# Designing a minibinder for ribosomal RNA large subunit methyltransferase E

The target is ribosomal RNA large subunit methyltransferase E from Gammaproteobacteria.

Target sequence: MSRKSGSSKRWLSEHERDSYVKAARHRGLRSRASYKLLQIQEKYGLMELGQFVVDLGASPGGFSQIARKQVGTKGRVIAVDLLEMAPLEGVDFIKGNFCEDSTEEKLLNLINGQPVDLVISDMAPNFSGVKEVDQPNSIYLVEMALEFVAKILRPGGSLMIKCFEGSGINDLRRTFRQKFKRFNSFKPNASSNRSREIYLIGRNFIG

Starting binder sequence: MSEIDRAIEALERLRDRLREQLAEVKGIMTPEERLASDDDEDGGGSPAARARRRRRNRVQFRALMTSLQIDALKEARQ

Predicted starting complex, target first:
């Protein structure tokens, strides 16, 4: 009697994990940001084939590169950043400050009423080193993203956004619980233990 | 055919099998099950439903990682 193993086909054979596979992995995914998104994707499965994803604070393109690959040719990715990034095939890019009306208008026009499935954001303020300035600026970026999400995220859609532990974060957690049926805070293993960085993840937008 | 070419072809076959498995798992899930999360207190269903979601996530992630490995090998080949 011939039978395949249960829930998983045999993992990629040892030959396929040889020196060529290891070398390619080393060359492809050494950005800390890329590893953070992969950890979140493994745990929560936020990105799916065919989805429309908006990447806020996309430069240099690590999140967009992964999203582009995951959503496939039937999916869509729009990226926004103050800074240029090297072009990614199949990713629409808007250079601009997300907090400015002119940038938001360009983004809304490009979206053109198509429901967005997922918004991902690695935006951070320019840190001054003064906590009393930096934390409110971080909170403000999240609040701007939440306002945008209310305009374009489809019911059932998701938001993943970087922020920092500190003053105001619990109010943000409460807001996420009000707007999404599922909510998690996540600290990636790729983040330094001393970093206050976390990701707020809202799923199933009530909207 | 080089060793890199053989590795790419094997990974492409694996990716295609994983995508087929993904379609199968998603085909037996309800739309509500696809959206639910295991991390919430109300969990989003029975043990069987949670297992289906975990399988969907695992298969989906393996397909993504396989695709990224293929891209990296193709770039290294150049």
């Amino acid at each position: 009697m011939s039978r395949k193993s249960g829930s998983s086909k045999r993992w990629l054979s040892e030959h396929e994990r040889d020196s060529y596979v290891k070398a390619a992995r080393h060359r492809g995914l050494r950005s800390r940001a890329s590893y953070k998104l992969l950890q979140i994707q493994e745990k929560y499965g936020l990105m799916e084939l065919g989805q429309f994803v908006v990447d806020l604070g996309a430069s240099p393109g690590g999140f967009s590169q992964i999203a582009r690959k995951q959503v496939g040719t039937k999916g869509r990715v729009i990226a926004v950043d103050l800074l240029e990034m090297a072009p990614l095939e199949g990713v629409d890019f808007i250079k601009g400050n997300f907090c400015e009306d002119s940038t938001e208008e360009k983004l809304l026009n490009l979206i053109n009423g198509q429901p967005v499935d997922l918004v991902i954001s690695d935006m951070a303020p320019n840190f001054s080193g003064v906590k009393e300035v930096d934390q409110p600026n971080s909170i403000y970026l999240v609040e701007m993203a939440l306002e945008f999400v209310a305009k374009i995220l489809r019911p059932g859609g998701s938001l993943m956004i970087k922020c920092f532990e500190g003053s105001g974060i619990n109010d943000l957690r409460r807001t996420f619980r009000q707007k999404f049926k599922r909510f998690n805070s996540f600290k990636p293993n790729a983040s330094s233990n001393r970093s206050r960085e976390i990701y707020l993840i809202g799923r199933n937008f009530i909207g | 055919m080089s060793e890199i070419d053989r590795a790419i072809e094997a990974l492409e076959r694996l990716r295609d099998r994983l995508r087929e498995q993904l379609a199968e798992v998603k085909g037996i899930m309800t739309p509500e099950e696809r959206l639910a999360s295991d991390d919430d207190e109300d969990g989003g269903g029975s043990p069987a439903a949670r297992a289906r979601r975990r399988r969907r996530n695992r298969v989906q992630f393996r397909a993504l990682m396989t695709s990224l490995q293929i891209d990296a090998l193709k770039e290294a080949r150049q």

However plausible they seem, the structures and binding effects here are computed predictions, not measurements.

## Round 1

What happens when the starting binder takes tyrosine in place of Arg17 and phenylalanine in place of Leu35?

Prediction: Computed binding goes up, and this design becomes the running best. In the first helix, Arg17 has no stable partner, whereas Tyr17 rests against target Leu12. In the second, Leu35 only grazes target Gly156 and Asn204, whereas Phe35 lies against both and its backbone hydrogen-bonds to target Arg203. Broad rings may cover these surfaces better, but neither substitution can be credited alone.

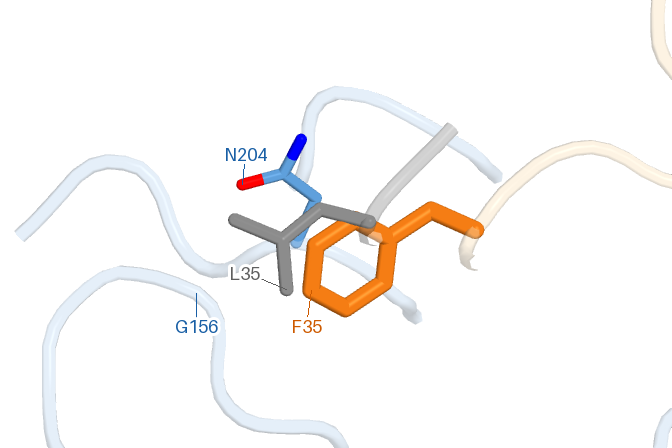
Phenylalanine (orange) in place of Leu35 (gray), with target Gly156 and Asn204 (blue). Each close-up shows one of several predicted models, with close polar atoms joined by dashes; the discussion ignores those that don't recur across predictions.

## Round 2

How does the running best fare with asparagine in place of Phe35 and arginine in place of Gln69?

Prediction: Predicted affinity is far lower, so neither substitution is kept. The model finds no reliable placement for the binder. Asparagine is small and polar, probably a poor stand-in for the ring against target Gly156 and Asn204. Arginine adds length and positive charge in the third helix, where Gln69 touches target Ala23. Either could be responsible.

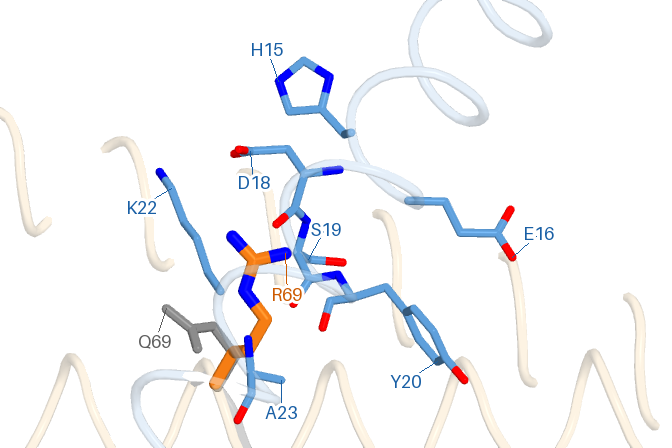
Arginine in place of Gln69, overlaid on the earlier pose near target Tyr20, Lys22 and Ala23.

## Round 3

What follows from tryptophan in place of Ser37 and glutamine in place of Ser67?

Prediction: The binder is much less likely to bind, by the model, and the running best stands. Ser37, in the loop after the second helix, hydrogen-bonds to target Arg203, while Ser67 in the third helix sits against target Lys69. Both replacements are larger and may crowd these spots, though the variant's position is too uncertain to show a clash.

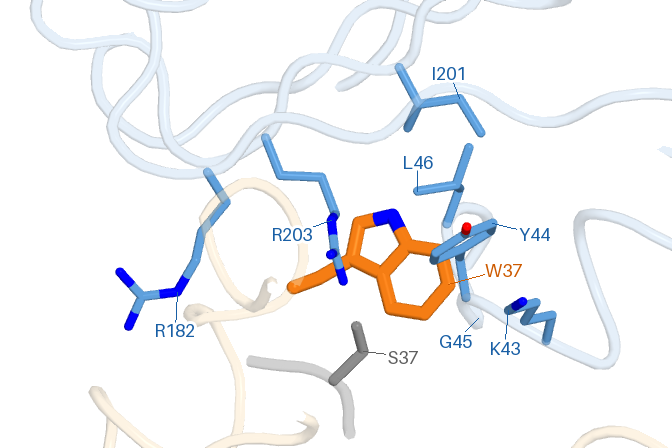
Tryptophan in place of Ser37, overlaid on the earlier pose near target Tyr44, Arg182 and Arg203.

## Round 4

What is the effect of arginine in place of Glu32 and aspartate in place of Ala36?

Prediction: The pair is predicted to weaken binding sharply and is dropped. No dependable complex emerges. Glu32, in the second helix, forms a salt bridge with target Arg182, so reversing its charge may turn attraction into repulsion. Loop residue Ala36 only brushes target Arg182 and Arg203. Aspartate might seem suited to those neighbors, but its own effect is hidden here.

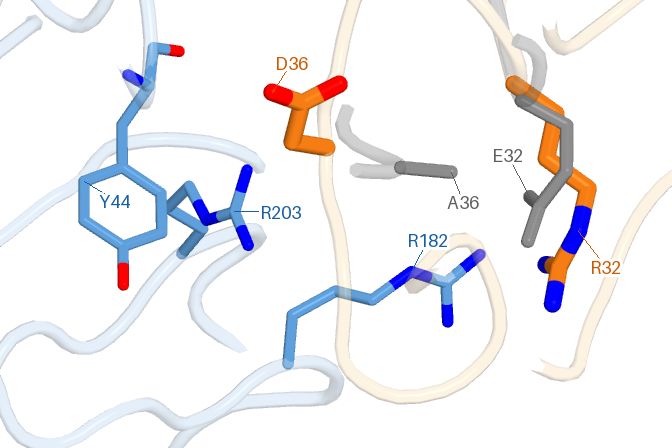
Arginine in place of Glu32 and aspartate in place of Ala36, overlaid on the earlier pose with target Tyr44, Arg182 and Arg203.

## Round 5

How does binding respond to arginine in place of Tyr17 and leucine in place of Lys26?

Prediction: Predicted affinity decreases steeply, leaving the running best unchanged. The model cannot settle on a binding arrangement. Both substitutions lie in the first helix: one removes the ring touching target Leu12, and the other removes the charge that pairs with target Glu48. Their separate costs are unknown.

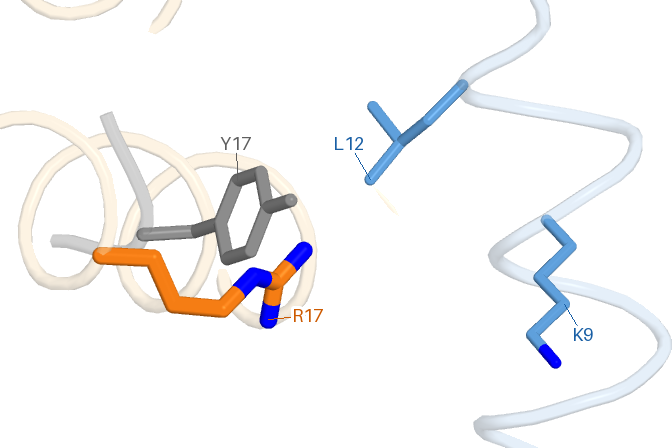
Arginine in place of Tyr17, with target Lys9 and Leu12.

## Round 6

What does lysine in place of Phe35 do on its own?

Prediction: Computed binding goes down a long way, and Phe35 stays. This single substitution is enough to leave the binder without a credible pose. A flexible, charged chain probably cannot reproduce the flat surface that phenylalanine lays against target Gly156 and Asn204, and nearby target Arg203 may repel it.

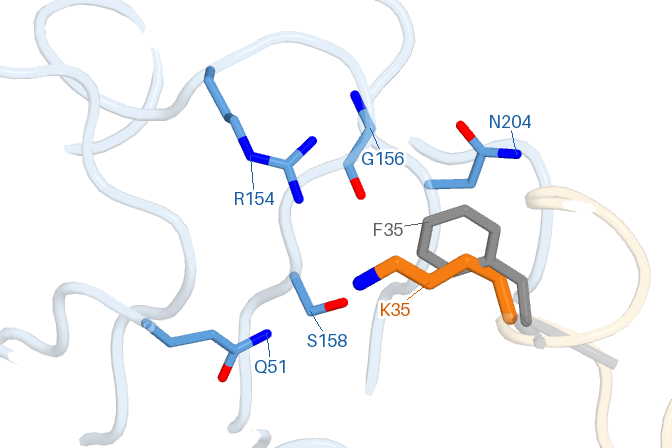
Lysine in place of Phe35, with target Arg154, Gly156 and Asn204.

## Round 7

What comes of tyrosine in place of Lys26 and aspartate in place of Leu68?

Prediction: Predicted affinity is much lower, and both are discarded. How the variant would dock is unresolved. Tyrosine cannot keep the salt bridge to target Glu48. In the third helix, Leu68 leans on target Lys69, whose side chain is largely hydrocarbon. Aspartate complements that lysine's charge but offers little nonpolar surface and is less favorable in helices. Either substitution could explain the drop.

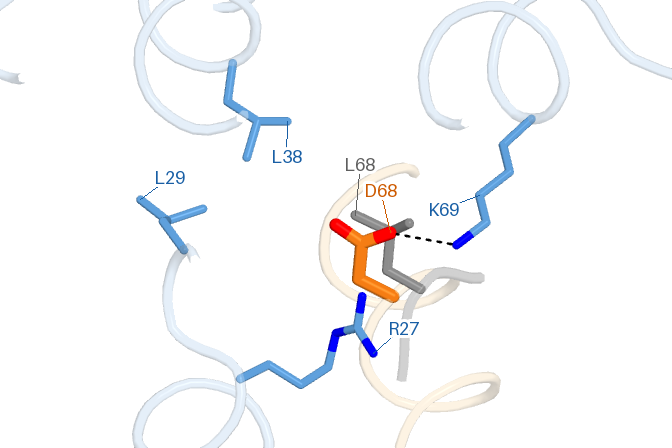
Aspartate in place of Leu68, with target Arg27, Leu29, Leu38 and Lys69.

## Round 8

What happens with leucine in place of Ala10 and leucine in place of Phe61?

Prediction: By the model, this variant is far less likely to bind, so the running best holds. The binder shifts. In its first helix, Ala10 touches target Trp11, but Leu10 meets His15 and Asp18 instead. In its third, Phe61 covers target Leu38, Gln41 and Glu42, but Leu61 misses Gln41. Binder Asp71 also loses its packing against target Lys69.

Binder Ile4 newly reaches target Tyr20, and binder Asn57 hydrogen-bonds to the target's Glu42 backbone, apparently without compensating. Extra bulk at position 10, reduced coverage at 61, or both may spoil the fit.

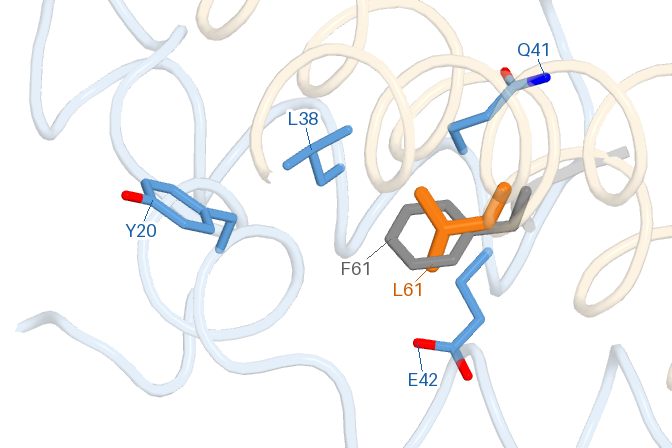
Leucine in place of Phe61, with target Tyr20, Leu38, Gln41 and Glu42.

## Round 9

How does the binder fare with glutamate in place of Gln69?

Prediction: Predicted affinity increases, making this the running best. Where Gln69 touches target Ala23, Glu69 hydrogen-bonds to the backbone of target Tyr20 and Val21 and nestles against Tyr20 and Ala24. The two side chains are similar in size, so charge is the likely difference: a carboxylate is a good acceptor for exposed backbone NH groups near the start of a helix. The gain comes even though binder Asp71 stops packing against target Lys69.

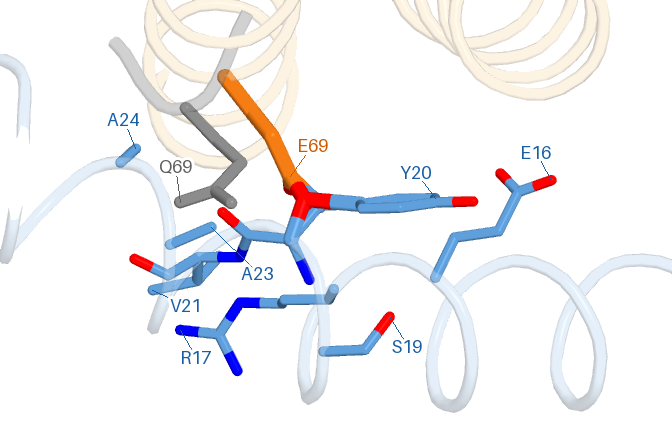
Glutamate in place of Gln69, with target Tyr20, Val21, Ala23 and Ala24.

## Round 10

What results from serine in place of Thr30, arginine in place of Gly43 and asparagine in place of Arg53?

Prediction: Together they are predicted to strengthen binding, and all three enter the running best. Direct contacts explain little. Position 30, in a loop, and position 53, in the third helix, have no lasting target partner before or after. Loop residue Gly43 has none either, and Arg43 only skims target Arg182.

The pose does move. Binder Phe35 gains packing against target Arg182 and Arg203, and binder Glu32 trades its salt bridge with target Arg182 for a hydrogen bond to Asn204. The binder loses Ala36's backbone hydrogen bond to target Arg203 and Ser37's contact with target Tyr44. This reseating may be the benefit, but it cannot be traced to one substitution.

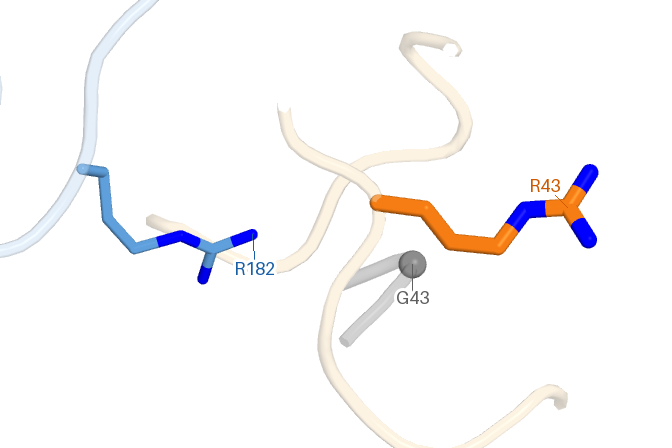
Arginine in place of Gly43 near target Arg182, with the old binder overlaid on the new pose.

## Round 11

What is the effect of leucine in place of Phe35 and methionine in place of Leu68?

Prediction: Computed binding goes down sharply, and neither is retained. The model offers no trustworthy complex. Phe35 by now lies against target Arg182, Arg203 and Asn204, with a backbone hydrogen bond to Arg182. Leucine remains nonpolar but lacks the aromatic face that suits arginine. Methionine puts a more flexible chain against target Lys69. Losing the ring is a plausible cause, though methionine may share the blame.

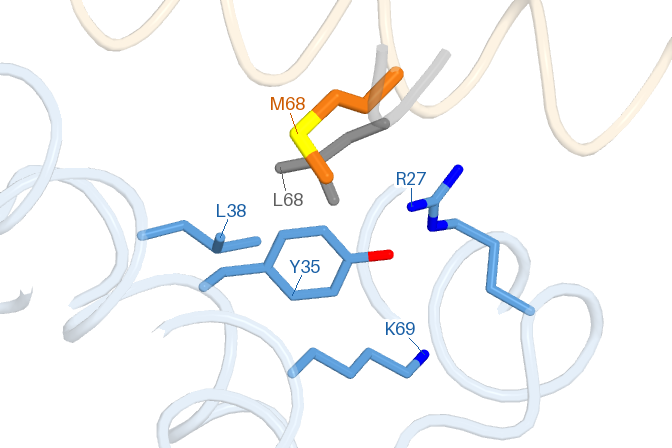
Methionine in place of Leu68, with target Arg27, Tyr35, Leu38 and Lys69.

## Round 12

How does binding respond to serine in place of Asp42 and tyrosine in place of Leu64?

Prediction: Predicted affinity decreases greatly, so the running best is unchanged. The binder's placement becomes unreliable. Loop residue Asp42 lies along target Arg182, Phe183 and Asn184, with backbone-mediated hydrogen bonds and salt bridges to Arg182 and Arg203. Neutral serine cannot supply those bridges. Leu64, in the third helix, fits against target Ile66, Lys69 and Gln70, where tyrosine may be too large. Either loss could be decisive.

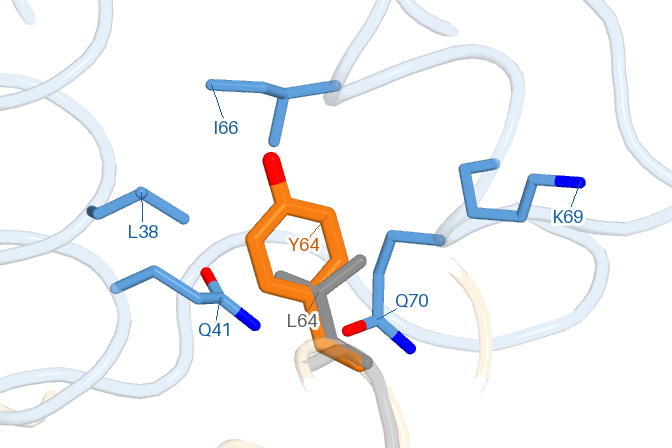
Tyrosine in place of Leu64, overlaid on the earlier pose near target Ile66, Lys69 and Gln70.

## Round 13

What follows from leucine in place of Arg19 and aspartate in place of Glu33?

Prediction: Predicted affinity is higher, and both join the running best. In the first helix, Arg19 has no steady partner, while Leu19 lightly touches target Leu49. Position 33, in the second helix, makes no steady contact in either form.

Elsewhere, binder Leu22 settles against target Leu49, and binder Glu69 gains packing and a salt bridge with target Arg25. The binder gives up Lys26's salt bridge to target Glu48, Glu32's hydrogen bond to target Asn204 and Phe35's packing on target Arg182. A more nonpolar face toward Leu49 may help, although the two substitutions are not tested apart.

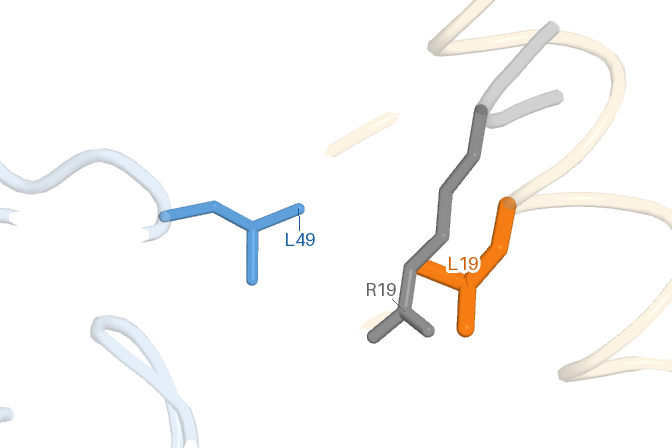
Leucine in place of Arg19, with target Leu49.

## Round 14

What does threonine in place of Ser37 do?

Prediction: Computed binding is about the same, and the running best keeps serine. Both small hydroxyl side chains only graze target Arg203, suggesting that the extra methyl group adds little. The binder's Leu22, Leu68 and Glu69 lose their packing against target Leu49, Lys69 and Arg25, respectively, at no clear predicted cost.

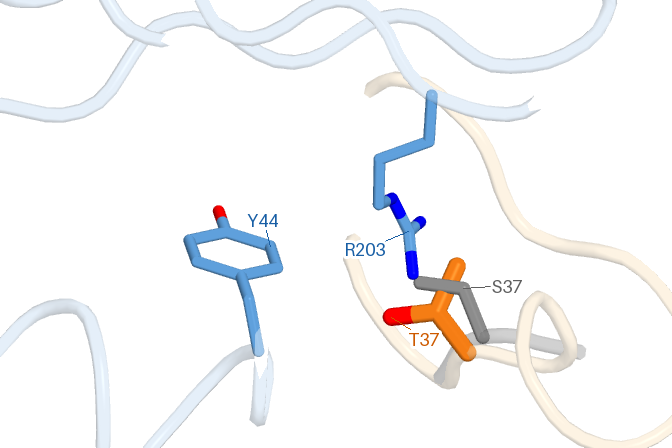
Threonine in place of Ser37, with target Tyr44 and Arg203.

## Round 15

What happens with arginine in place of Tyr17 alone?

Prediction: Predicted affinity is essentially unchanged, so Tyr17 stays. The tyrosine no longer holds a steady target contact, and arginine makes none either. The binder's Leu22 and Glu69 lose packing against target Leu49 and Arg25, and its Glu41 loses a hydrogen bond to the target's Ser185 backbone. Position 17 seems to matter little in this design, though it may have mattered in the earlier pose.

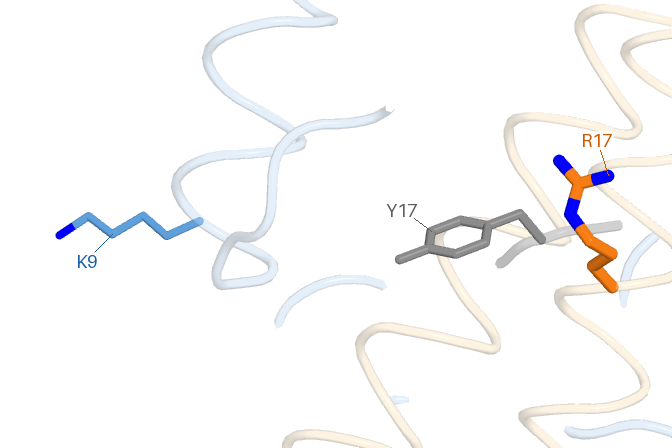
Arginine in place of Tyr17, with target Lys9.

## The best design

The design from round 13 is the best overall, with a confidently modelled interface and predicted affinity far above that of the starting binder. It carries forward Tyr17, Leu19, Ser30, Asp33, Phe35, Arg43, Asn53 and Glu69.

Final binder sequence: MSEIDRAIEALERLRDYLLEQLAEVKGIMSPEDRFASDDDEDRGGSPAARARNRRRNRVQFRALMTSLEIDALKEARQ

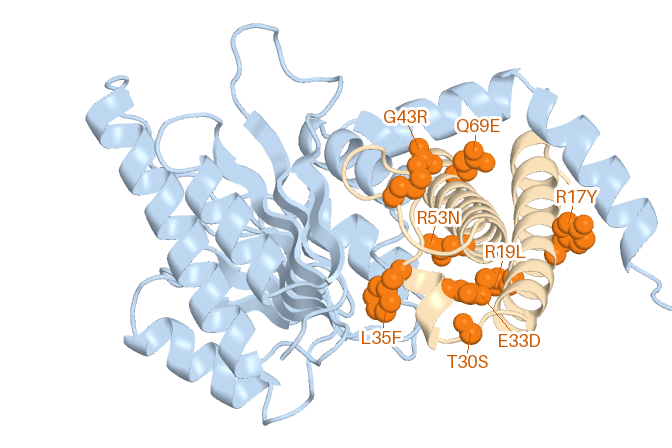
The whole final complex, with the target in pale blue, the binder in pale orange and the side chains that differ from the start as orange spheres.

## What this target wants from a binder

The predictions favor an aromatic ring at binder position 35, against target Gly156, Arg203 and Asn204, and glutamate at binder position 69, beside target Val21 and Arg25. Single substitutions support these two choices most directly.

The modelled interface also rests on an acidic binder loop, with Asp39 pairing with target Lys43 and Asp42 with target Arg203. The binder's third helix supplies nonpolar side chains: Phe61 and Met65 against target Leu38, Leu64 against Ile66, and Leu68 against Lys69. Its first helix lays Ala10 against target Trp11, Leu14 against Leu12 and Leu22 against Leu49. Binder Arg34 and Arg56 provide positive charge for target Glu48.

The predictions most clearly disfavor lysine at binder position 35. Paired substitutions give less certain warnings against other nonaromatic residues there, positive charge at 32 or 69, added bulk at 10, 64 or 67, tryptophan at 37, and replacing Lys26, Asp42, Phe61 or Leu68. In the final design, position 17 appears to accept tyrosine or arginine, and position 37 either serine or threonine.